Designing an antibody Fv against a bacterial NUDIX hydrolase

This site on a NUDIX hydrolase from the Terrabacteria group poses a problem of mixed chemistry. Aromatic rings and prolines share the surface with arginines and acidic side chains, so a binder has to cover nonpolar atoms while accommodating charges that are costly to remove from water.

Target sequence: MYVTEELLAAAARRWGEPRRLELEFAITPRERGVIHSTSQPDRAHDVTFFIEHDGRFAVIAKPFFPPGVWRAPSGGLLPGEDIETGAKREALEETGLEIELRHYLLRIEARFTLDGEIEPWRTQVFLTRAASGDLAPRDTREIRAARWATREEIQGPIRAALLATGYPLFRYRVALTDATFERMDEVAAAR

Starting antibody Fv: VH: QVQLVESGPEMRKPGESLKISCKTSGYDETDDLMAWVRQLPGKGLQWMGIIHLVYRQARYHPSVQGHVTMSTDSSLTTAYLQWSSLKASDTGIYYCARGKLKGGSLTGMHSWGQGTLVTVSS VL: DIQLTQSPDSLAVSLGERATINCKSSQSLFSGKTQKNYLAWYQHKSGQPPKLLFFWASTRESGVSDRFSGSGSGTDFTLTIDNLQAEDVALYYCQHPSAIGSNFGQGTKLEIK

A model of the two together, with the target as the first chain:
Amino acid sequence: MYVTEELLAAAARRWGEPRRLELEFAITPRERGVIHSTSQPDRAHDVTFFIEHDGRFAVIAKPFFPPGVWRAPSGGLLPGEDIETGAKREALEETGLEIELRHYLLRIEARFTLDGEIEPWRTQVFLTRAASGDLAPRDTREIRAARWATREEIQGPIRAALLATGYPLFRYRVALTDATFERMDEVAAAR
Amino acid sequence: QVQLVESGPEMRKPGESLKISCKTSGYDETDDLMAWVRQLPGKGLQWMGIIHLVYRQARYHPSVQGHVTMSTDSSLTTAYLQWSSLKASDTGIYYCARGKLKGGSLTGMHSWGQGTLVTVSS
Amino acid sequence: DIQLTQSPDSLAVSLGERATINCKSSQSLFSGKTQKNYLAWYQHKSGQPPKLLFFWASTRESGVSDRFSGSGSGTDFTLTIDNLQAEDVALYYCQHPSAIGSNFGQGTKLEIK
């Protein structure tokens, strides 16, 4: 088991209660293939981290991302791995950054649908912080590039590039990112 | 099983355009990558690049960057290799090859087309 | 930019004997994350497409004879063919497969002595 109710409840106690979202997107057989080619058996989840440093967020591109397409780093937990350990490991691999988890922002249940079949997917979204701004992805086989982006860039040209692809998996990332910034504003206002 | 069928032999003159194809017969939704590999006369195998069939994004070897274009059709079953202006030095055999990710990384080219002979001469 | 150098450029080996082909990489092909070496071997016979023999340096592809073996780690890799048969006459290539950038070795021609 990768993600359990007990694991998520512990995360909520430590980093705050997340907003729950349910999302649904129709996919093609090829897009289902993309989901399956990047995941291990029985893995239908990721943890996504918005890593802040000096008012900017780390974003990555995989080798075949179209021009202008970037997203927040994300990765799956290993079997038995807790969220903090997994998030720190994945952030280091994808960006080279050491992070501290700050807020548990979103708990997302996604349904990717194809011909009446459902591919379920779960994403946990965290606001995190890095003390260093030195990006140096260690996973040079899967990560083409990492850079810092402002909220304006993420909500402007990056968002537009993701939507312009027309791909449901990138539309999922847009919906996730939009909700993340709404949650960040809510958390900031409550302070 | 998945098979790769390339278009037939082509003869052209320098400066002419050409588009050759590689069609996947059968389907495996986990094999999302198609590479092109060439063998010029008297030379070994040379990597030209690879395209992701879903994202339609290609990565080119520096030796052919800007000289060829890789693309796919709307059904994502056919990959193309295209020249806008052939050179005599493009004469050779062009293979398509199917790549698979294992644990997110390319491990090798598991299936190959039969090869397309391209001859470019005055 | 990873460069692969094979040795020898050609060799002739008697039927039933052992052929050994080496591949040296300009950089380590080992991944600490996956604990795998990202090196592939191919056989290329005249008039046929290349055929994958090994990936991850030593993992045999389905349908490849157990007379073939792949070994090595880091920068030094070896393809070994035991009990050489006439059908083994071919060019042999190593490759560093990568979505970001890939190269083949220059090839090794194997002949019967």

All structures and outcomes here are computed by a model, and none has been tested in an experiment. Numbering is sequential along each chain and follows no antibody scheme. Antibody residues are labelled heavy or light, and unlabelled residues belong to the target. Each variant is built on and compared with the incumbent, the best design so far.

What happens when heavy Y55K in CDR-H2 and light Y38K in CDR-L1 replace tyrosines with lysines?

Result: The variant ranks far lower, and the starting design stays. Heavy Y55 lies against F64, Y167 and F170, and light Y38 against R141. The model cannot place the variant reliably, so its contacts are unknown. Lysine plausibly suits neither an aromatic cluster nor a neighbouring positive charge.

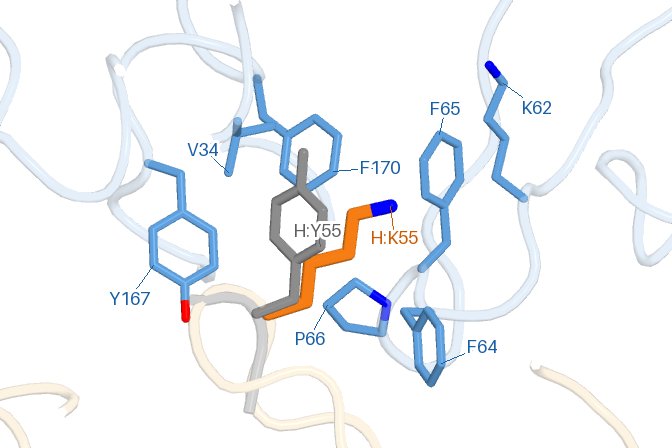
Heavy Y55K laid onto the earlier pose near F64, Y167 and F170, with the old side chain gray, the new one orange and target residues blue. The close-ups each come from a single predicted structure, whose polar contacts are dashed; some don't hold up in repeat predictions, and the text doesn't count them.

How does the design respond to heavy L101Q in CDR-H3, with light P97F and light A99S in CDR-L3?

Result: The modelled interaction gets stronger, and this variant becomes the incumbent. Light S99 keeps the alanine's contact with P63 and trades F64 for R141. Light F97 retains a backbone hydrogen bond to R141, while heavy Q101 gives up a faint touch on S37. Elsewhere, heavy D32 gains a salt bridge to R30 and heavy Y55 reaches F65. The benefit may come from this wider resettling, and no single change can claim it.

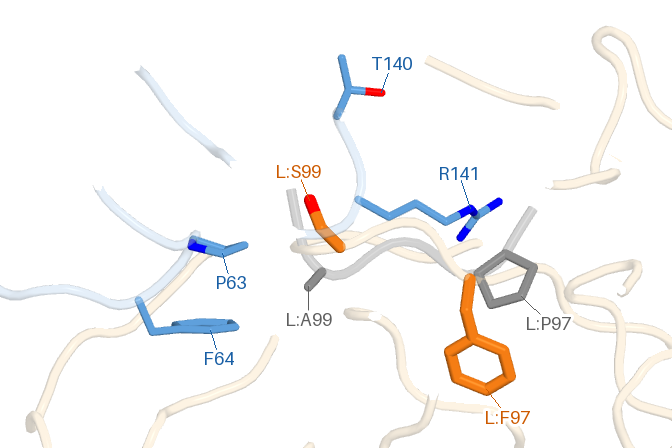
Light A99S and light P97F beside P63, F64, T140 and R141.

What follows from removing charges with heavy D32N in CDR-H1 and heavy R98M in CDR-H3?

Result: This variant is expected to be a stronger binder, and both changes carry forward. Heavy N32 replaces the salt bridge to R30 with hydrogen bonding to that residue, including its backbone. Heavy R98 holds a positive charge near R30, whereas methionine only grazes it. Relief of repulsion is a reasonable inference, though the changes are not tested apart.

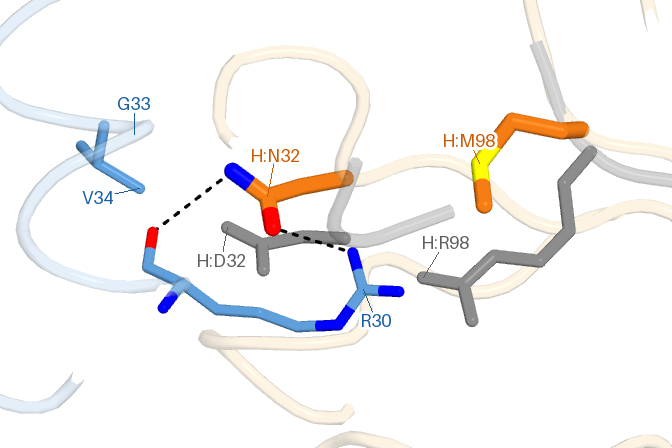
Heavy D32N and heavy R98M near R30, G33 and V34.

Do heavy Q57M in CDR-H2, heavy G103S in CDR-H3 and light S99N alter the prediction?

Result: The variant ranks about the same, so the incumbent stays. Heavy M57 adds P67 to the glutamine's contacts with F64 and P66, and heavy S103 remains peripheral. Light N99 turns a marginal contact into hydrogen bonds with the T140 and I143 backbones. Losses elsewhere, including the backbone bond from framework residue heavy L76 to R30, may offset these gains.

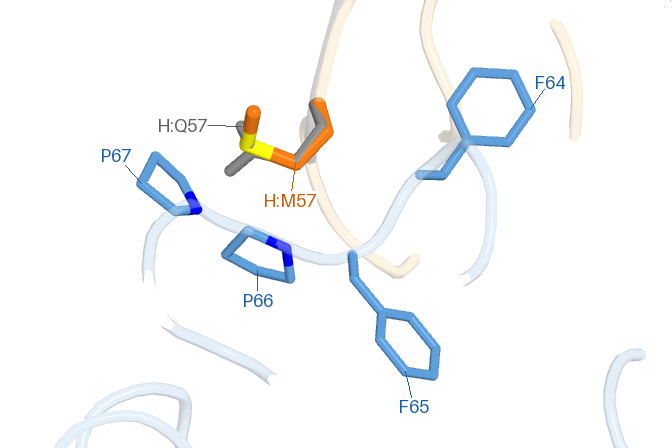
Heavy Q57M alongside F64, F65, P66 and P67.

How do heavy D31E and heavy L33E in CDR-H1 fare together with heavy Y55A?

Result: By the model, this variant is far less likely to bind, and it is dropped. Heavy A55 still meets F64 and bonds to Y167 through its backbone, but the ring's packing against Y167 and F170 is gone. Heavy E33 loses the leucine's contact with F64, while heavy E31 keeps its backbone bond to R30. Stripping nonpolar cover from the aromatic cluster is the likely cost.

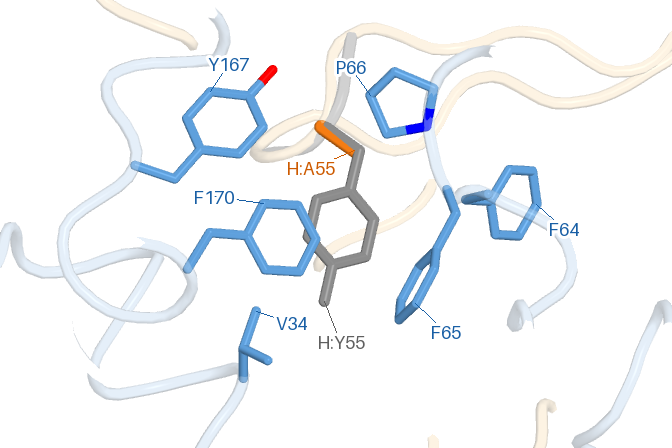
Heavy Y55A facing F64, Y167 and F170.

What is the effect of heavy E29G in CDR-H1 with heavy V54T in CDR-H2?

Result: The modelled interaction is essentially unchanged, and neither change is kept. Heavy G29 exchanges a salt bridge to R32 for a hydrogen bond between its backbone and that of G33. Heavy T54 loses packing against R30 and V34 but keeps its backbone bond to Y167. Both original side chains seem dispensable here, perhaps because new contacts elsewhere compensate.

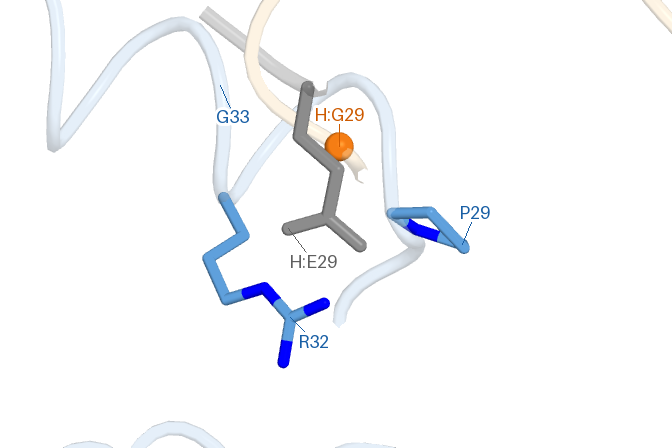
Heavy E29G near P29, R32 and G33.

Where does a variant with heavy D31E, heavy Y55S and light Y38F rank?

Result: It ranks far lower and is set aside. Heavy E31 and light F38 preserve their predecessors' contacts with R30 and R141, respectively. Heavy S55 hydrogen-bonds to the F64 backbone and to Y167 but loses the tyrosine's aromatic packing. This suggests that polar bonds cannot stand in for the ring, although the other changes may contribute.

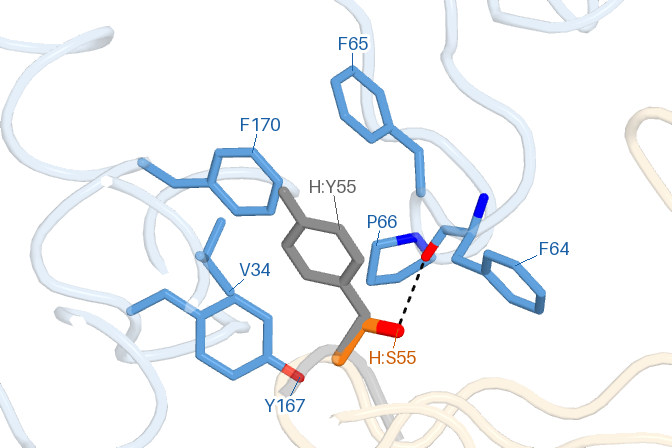
Heavy Y55S among F64, F65, Y167 and F170.

What if heavy D31E is paired with heavy Q57I?

Result: The variant is expected to be a weaker binder, and the incumbent holds. Heavy I57 keeps P66 but loses F64, possibly because a side chain branched near the backbone fits poorly. Heavy E31 bonds to R30 as before, yet nearby heavy T30 slips off G33, as in the other variants with this glutamate. Either change could be responsible.

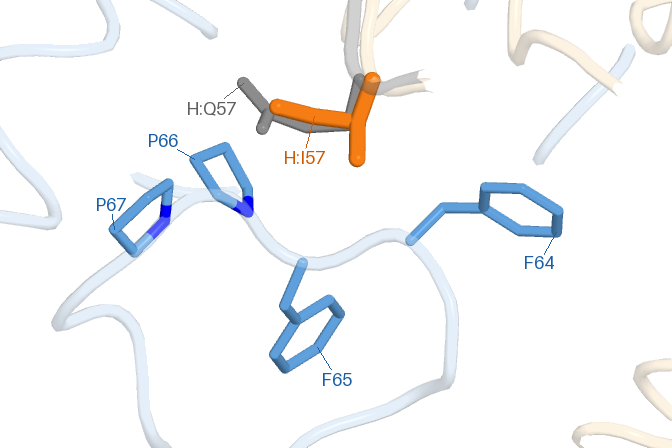
Heavy Q57I next to F64, P66 and P67.

How does the model treat heavy Y27E in CDR-H1 with heavy L53W in CDR-H2?

Result: It finds the variant about as likely to bind, so the incumbent remains. Heavy E27 replaces packing against R30 with a salt bridge, and heavy W53 rests on R30 as the leucine does. Heavy N32 loses a hydrogen bond to that arginine, so one polar partner may simply be displacing another.

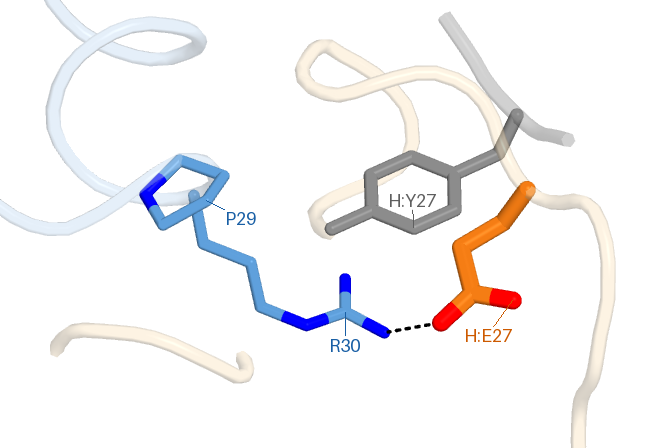
Heavy Y27E beside P29 and R30.

What comes of heavy T30S in CDR-H1, combined with heavy V54K and heavy Q57V?

Result: The modelled interaction gets much weaker, and the changes are discarded. Heavy S30 only brushes G33, where threonine rests against G33 and H36. Heavy K54 loses V34 and reaches E31, while bringing a positive charge against R30. Heavy V57 keeps F64 and P66. Repulsion and looser packing on the target helix are plausible causes, but they cannot be separated.

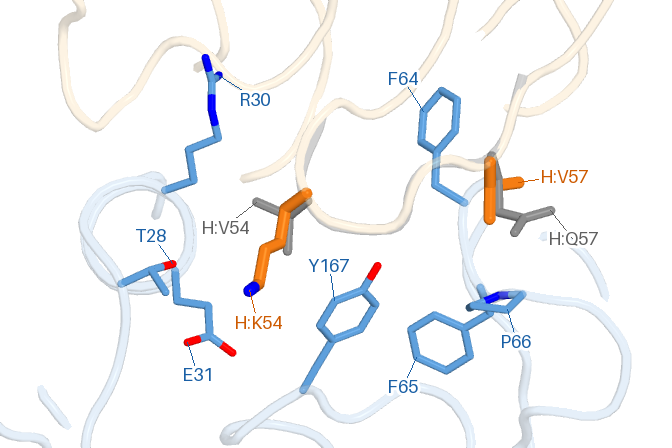
Heavy V54K and heavy Q57V with R30, E31, F64, P66 and Y167.

Do heavy Q101K and light S99A shift the ranking?

Result: The variant ranks about level with the incumbent and is not adopted. Heavy K101 reaches S37 and forms a salt bridge with E142, where glutamine has no lasting contact. Light A99 sits closer than the serine, pairing its backbone with those of T140 and R141. These added contacts do not explain the lack of improvement.

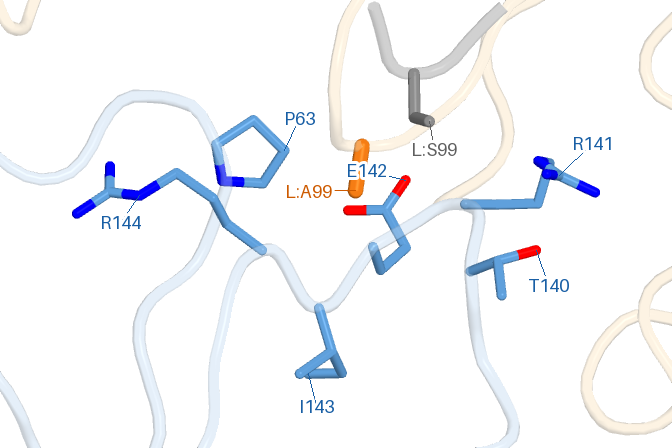
Light S99A near T140, R141 and I143.

What do heavy N32Q, heavy L53F and the CDR-H3 change heavy T107V do together?

Result: The design becomes less likely to bind, by the model, and the incumbent stays. Heavy Q32 keeps the bond to the R30 backbone and touches V34, but loses the asparagine's other hydrogen bond to R30. Heavy F53 still lies on R30, and heavy position 107 stays out of steady contact. The longer amide may fit the arginine less well.

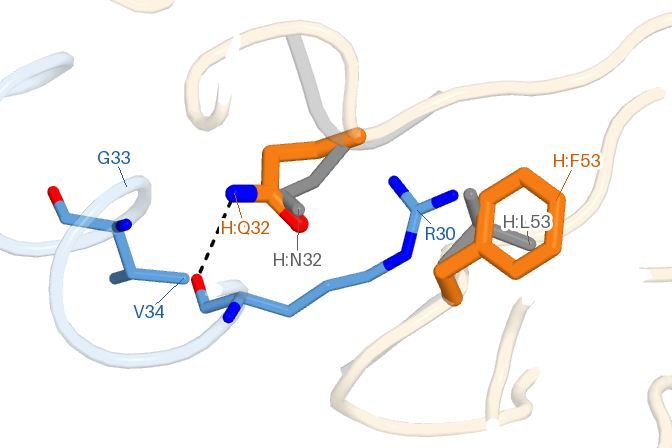
Heavy N32Q and heavy L53F around R30, G33 and V34.

How does CDR-H2 respond to heavy L53V, heavy Y55W and heavy Q57M?

Result: The variant ranks lower and is not kept. Heavy V53 retains R30, heavy W55 covers the aromatic cluster and adds V34, and heavy M57 adds P67. These local contacts do not explain the decline. Farther away, light K33 loses packing against D139 and light F97 its bond to R141, so the extra bulk may shift how the antibody sits.

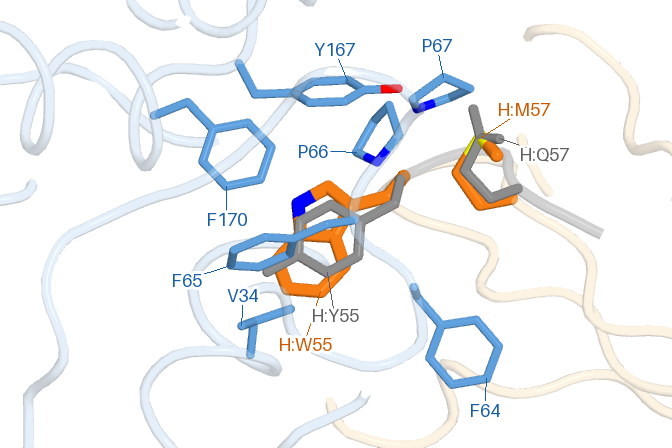
Heavy Y55W and heavy Q57M with V34, F64, P67, Y167 and F170.

What happens with heavy H52L and heavy R56M, both in CDR-H2?

Result: A much weaker binder is expected, so the incumbent continues. Heavy L52 contacts F64 as the histidine does, and heavy position 56 only skims Y167 either way. However, heavy Y55 loses F64, and light K33 loses its salt bridge to D139. One or both original residues may help position the loop.

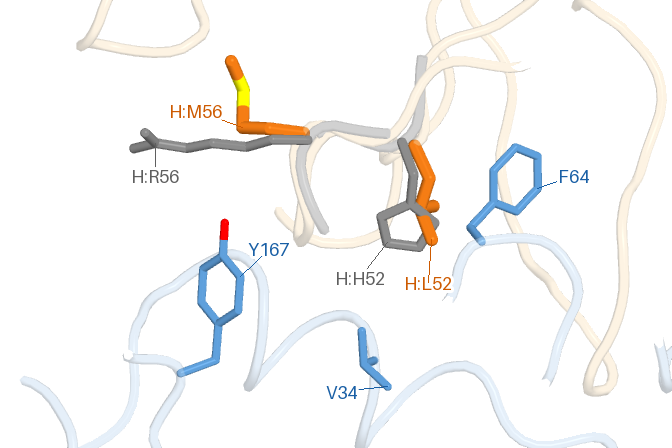
Heavy H52L and heavy R56M near V34, F64 and Y167.

How do heavy K102L and heavy G104E in CDR-H3 fare with light F97P, which restores the starting proline?

Result: The variant is more likely to bind, by the model, and becomes the incumbent. Heavy L102 settles against S39, where lysine has no stable partner. Heavy E104 lies against K62, P63 and E142, while glycine scarcely reaches E142. Light P97 loses the backbone bond to R141, but light S28 gains one. Closer packing by CDR-H3 probably helps, though no change is isolated.

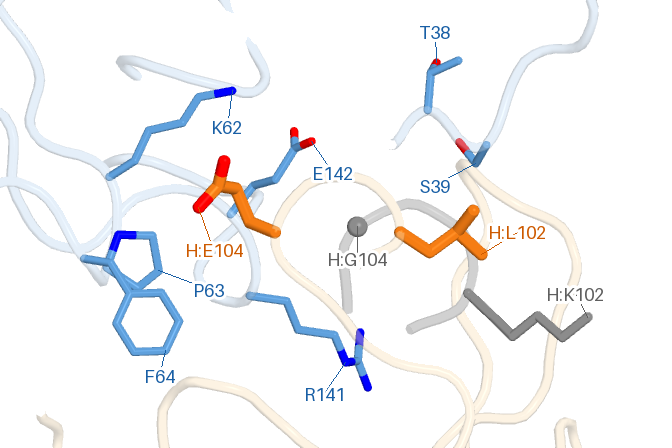
Heavy G104E and heavy K102L with S39, K62, P63 and E142.

What is the effect of heavy E29Q with heavy Q57W?

Result: The modelled interaction gets far weaker, and both changes are dropped. Heavy Q29 leaves P29 and the R32 salt bridge for H36. Heavy W57 keeps F64 and P66 and adds P67, while heavy N32 loses a hydrogen bond to R30. Since the earlier heavy E29G variant tolerates losing that salt bridge, the bulky tryptophan or the redirected glutamine seems a likelier cause.

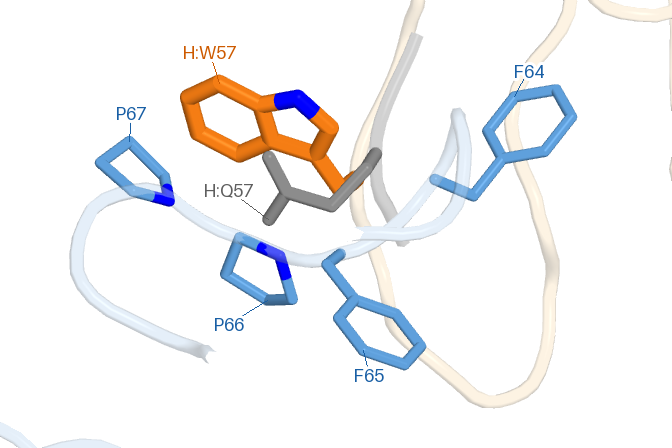
Heavy Q57W beside F64, P66 and P67.

Where do heavy Y55R, heavy L102N and light S99R leave the design?

Result: It ranks far lower, and the incumbent stands. Heavy R55 keeps F64 but loses Y167 and F170, and heavy N102 lets go of S39. Light R99 retains F64 and adds a salt bridge to E142, while heavy E104 gains one to K62. The new charge pairs apparently cannot repay the lost packing.

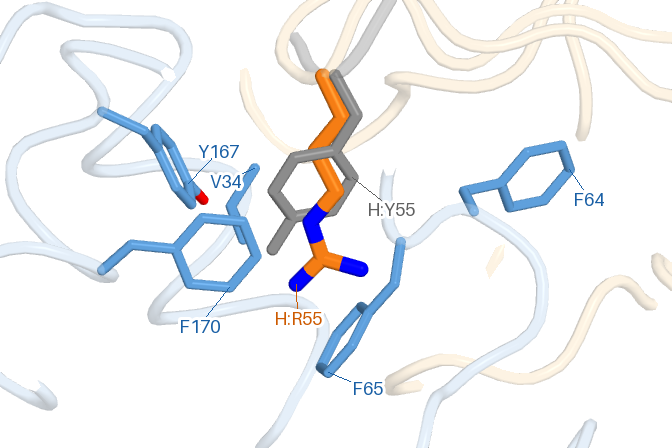
Heavy Y55R facing F64, Y167 and F170.

The best design overall carries heavy D32N, heavy R98M, heavy L101Q, heavy K102L, heavy G104E and light A99S. It ranks far higher than the start, and its interface is predicted with confidence.

Final sequence: VH: QVQLVESGPEMRKPGESLKISCKTSGYDETDNLMAWVRQLPGKGLQWMGIIHLVYRQARYHPSVQGHVTMSTDSSLTTAYLQWSSLKASDTGIYYCAMGKQLGESLTGMHSWGQGTLVTVSS VL: DIQLTQSPDSLAVSLGERATINCKSSQSLFSGKTQKNYLAWYQHKSGQPPKLLFFWASTRESGVSDRFSGSGSGTDFTLTIDNLQAEDVALYYCQHPSSIGSNFGQGTKLEIK

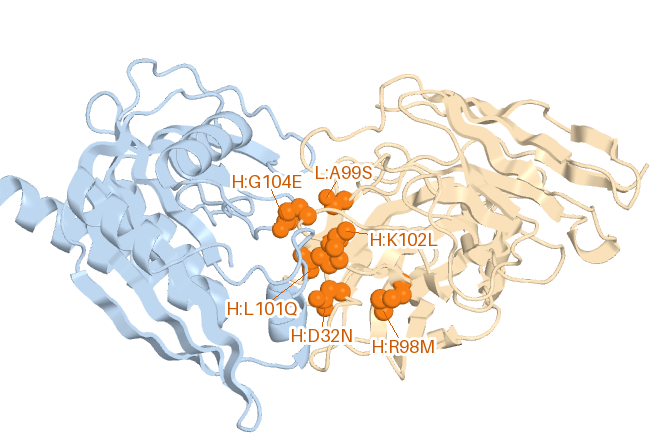
The whole final complex, with the target pale blue, the antibody pale orange and side chains that differ from the start as orange spheres.

The predictions favor a binder that covers the target's aromatic cluster of F64, Y167 and F170. Tyrosine at heavy 55 spans it, while heavy L33, heavy I50, heavy H52 and heavy Q57 surround F64. Every variant that replaces this tyrosine ranks lower, always alongside other changes, and the one with tryptophan falls least. Histidine at heavy 52 and glutamine at heavy 57 also look worth keeping.

Around R30, the predictions favor a short, neutral hydrogen-bonding side chain at heavy 32 and uncharged residues at heavy 54 and heavy 98. In CDR-H3, they favor leucine at heavy 102 together with glutamate at heavy 104, reaching S39, K62, P63 and E142. They argue against small or charged residues at heavy 55, positive charge beside R30, and very bulky or beta-branched side chains at heavy 57. Extra salt bridges and hydrogen bonds near T140 to I143 bring no dependable predicted gain and appear to be a poor trade for aromatic packing.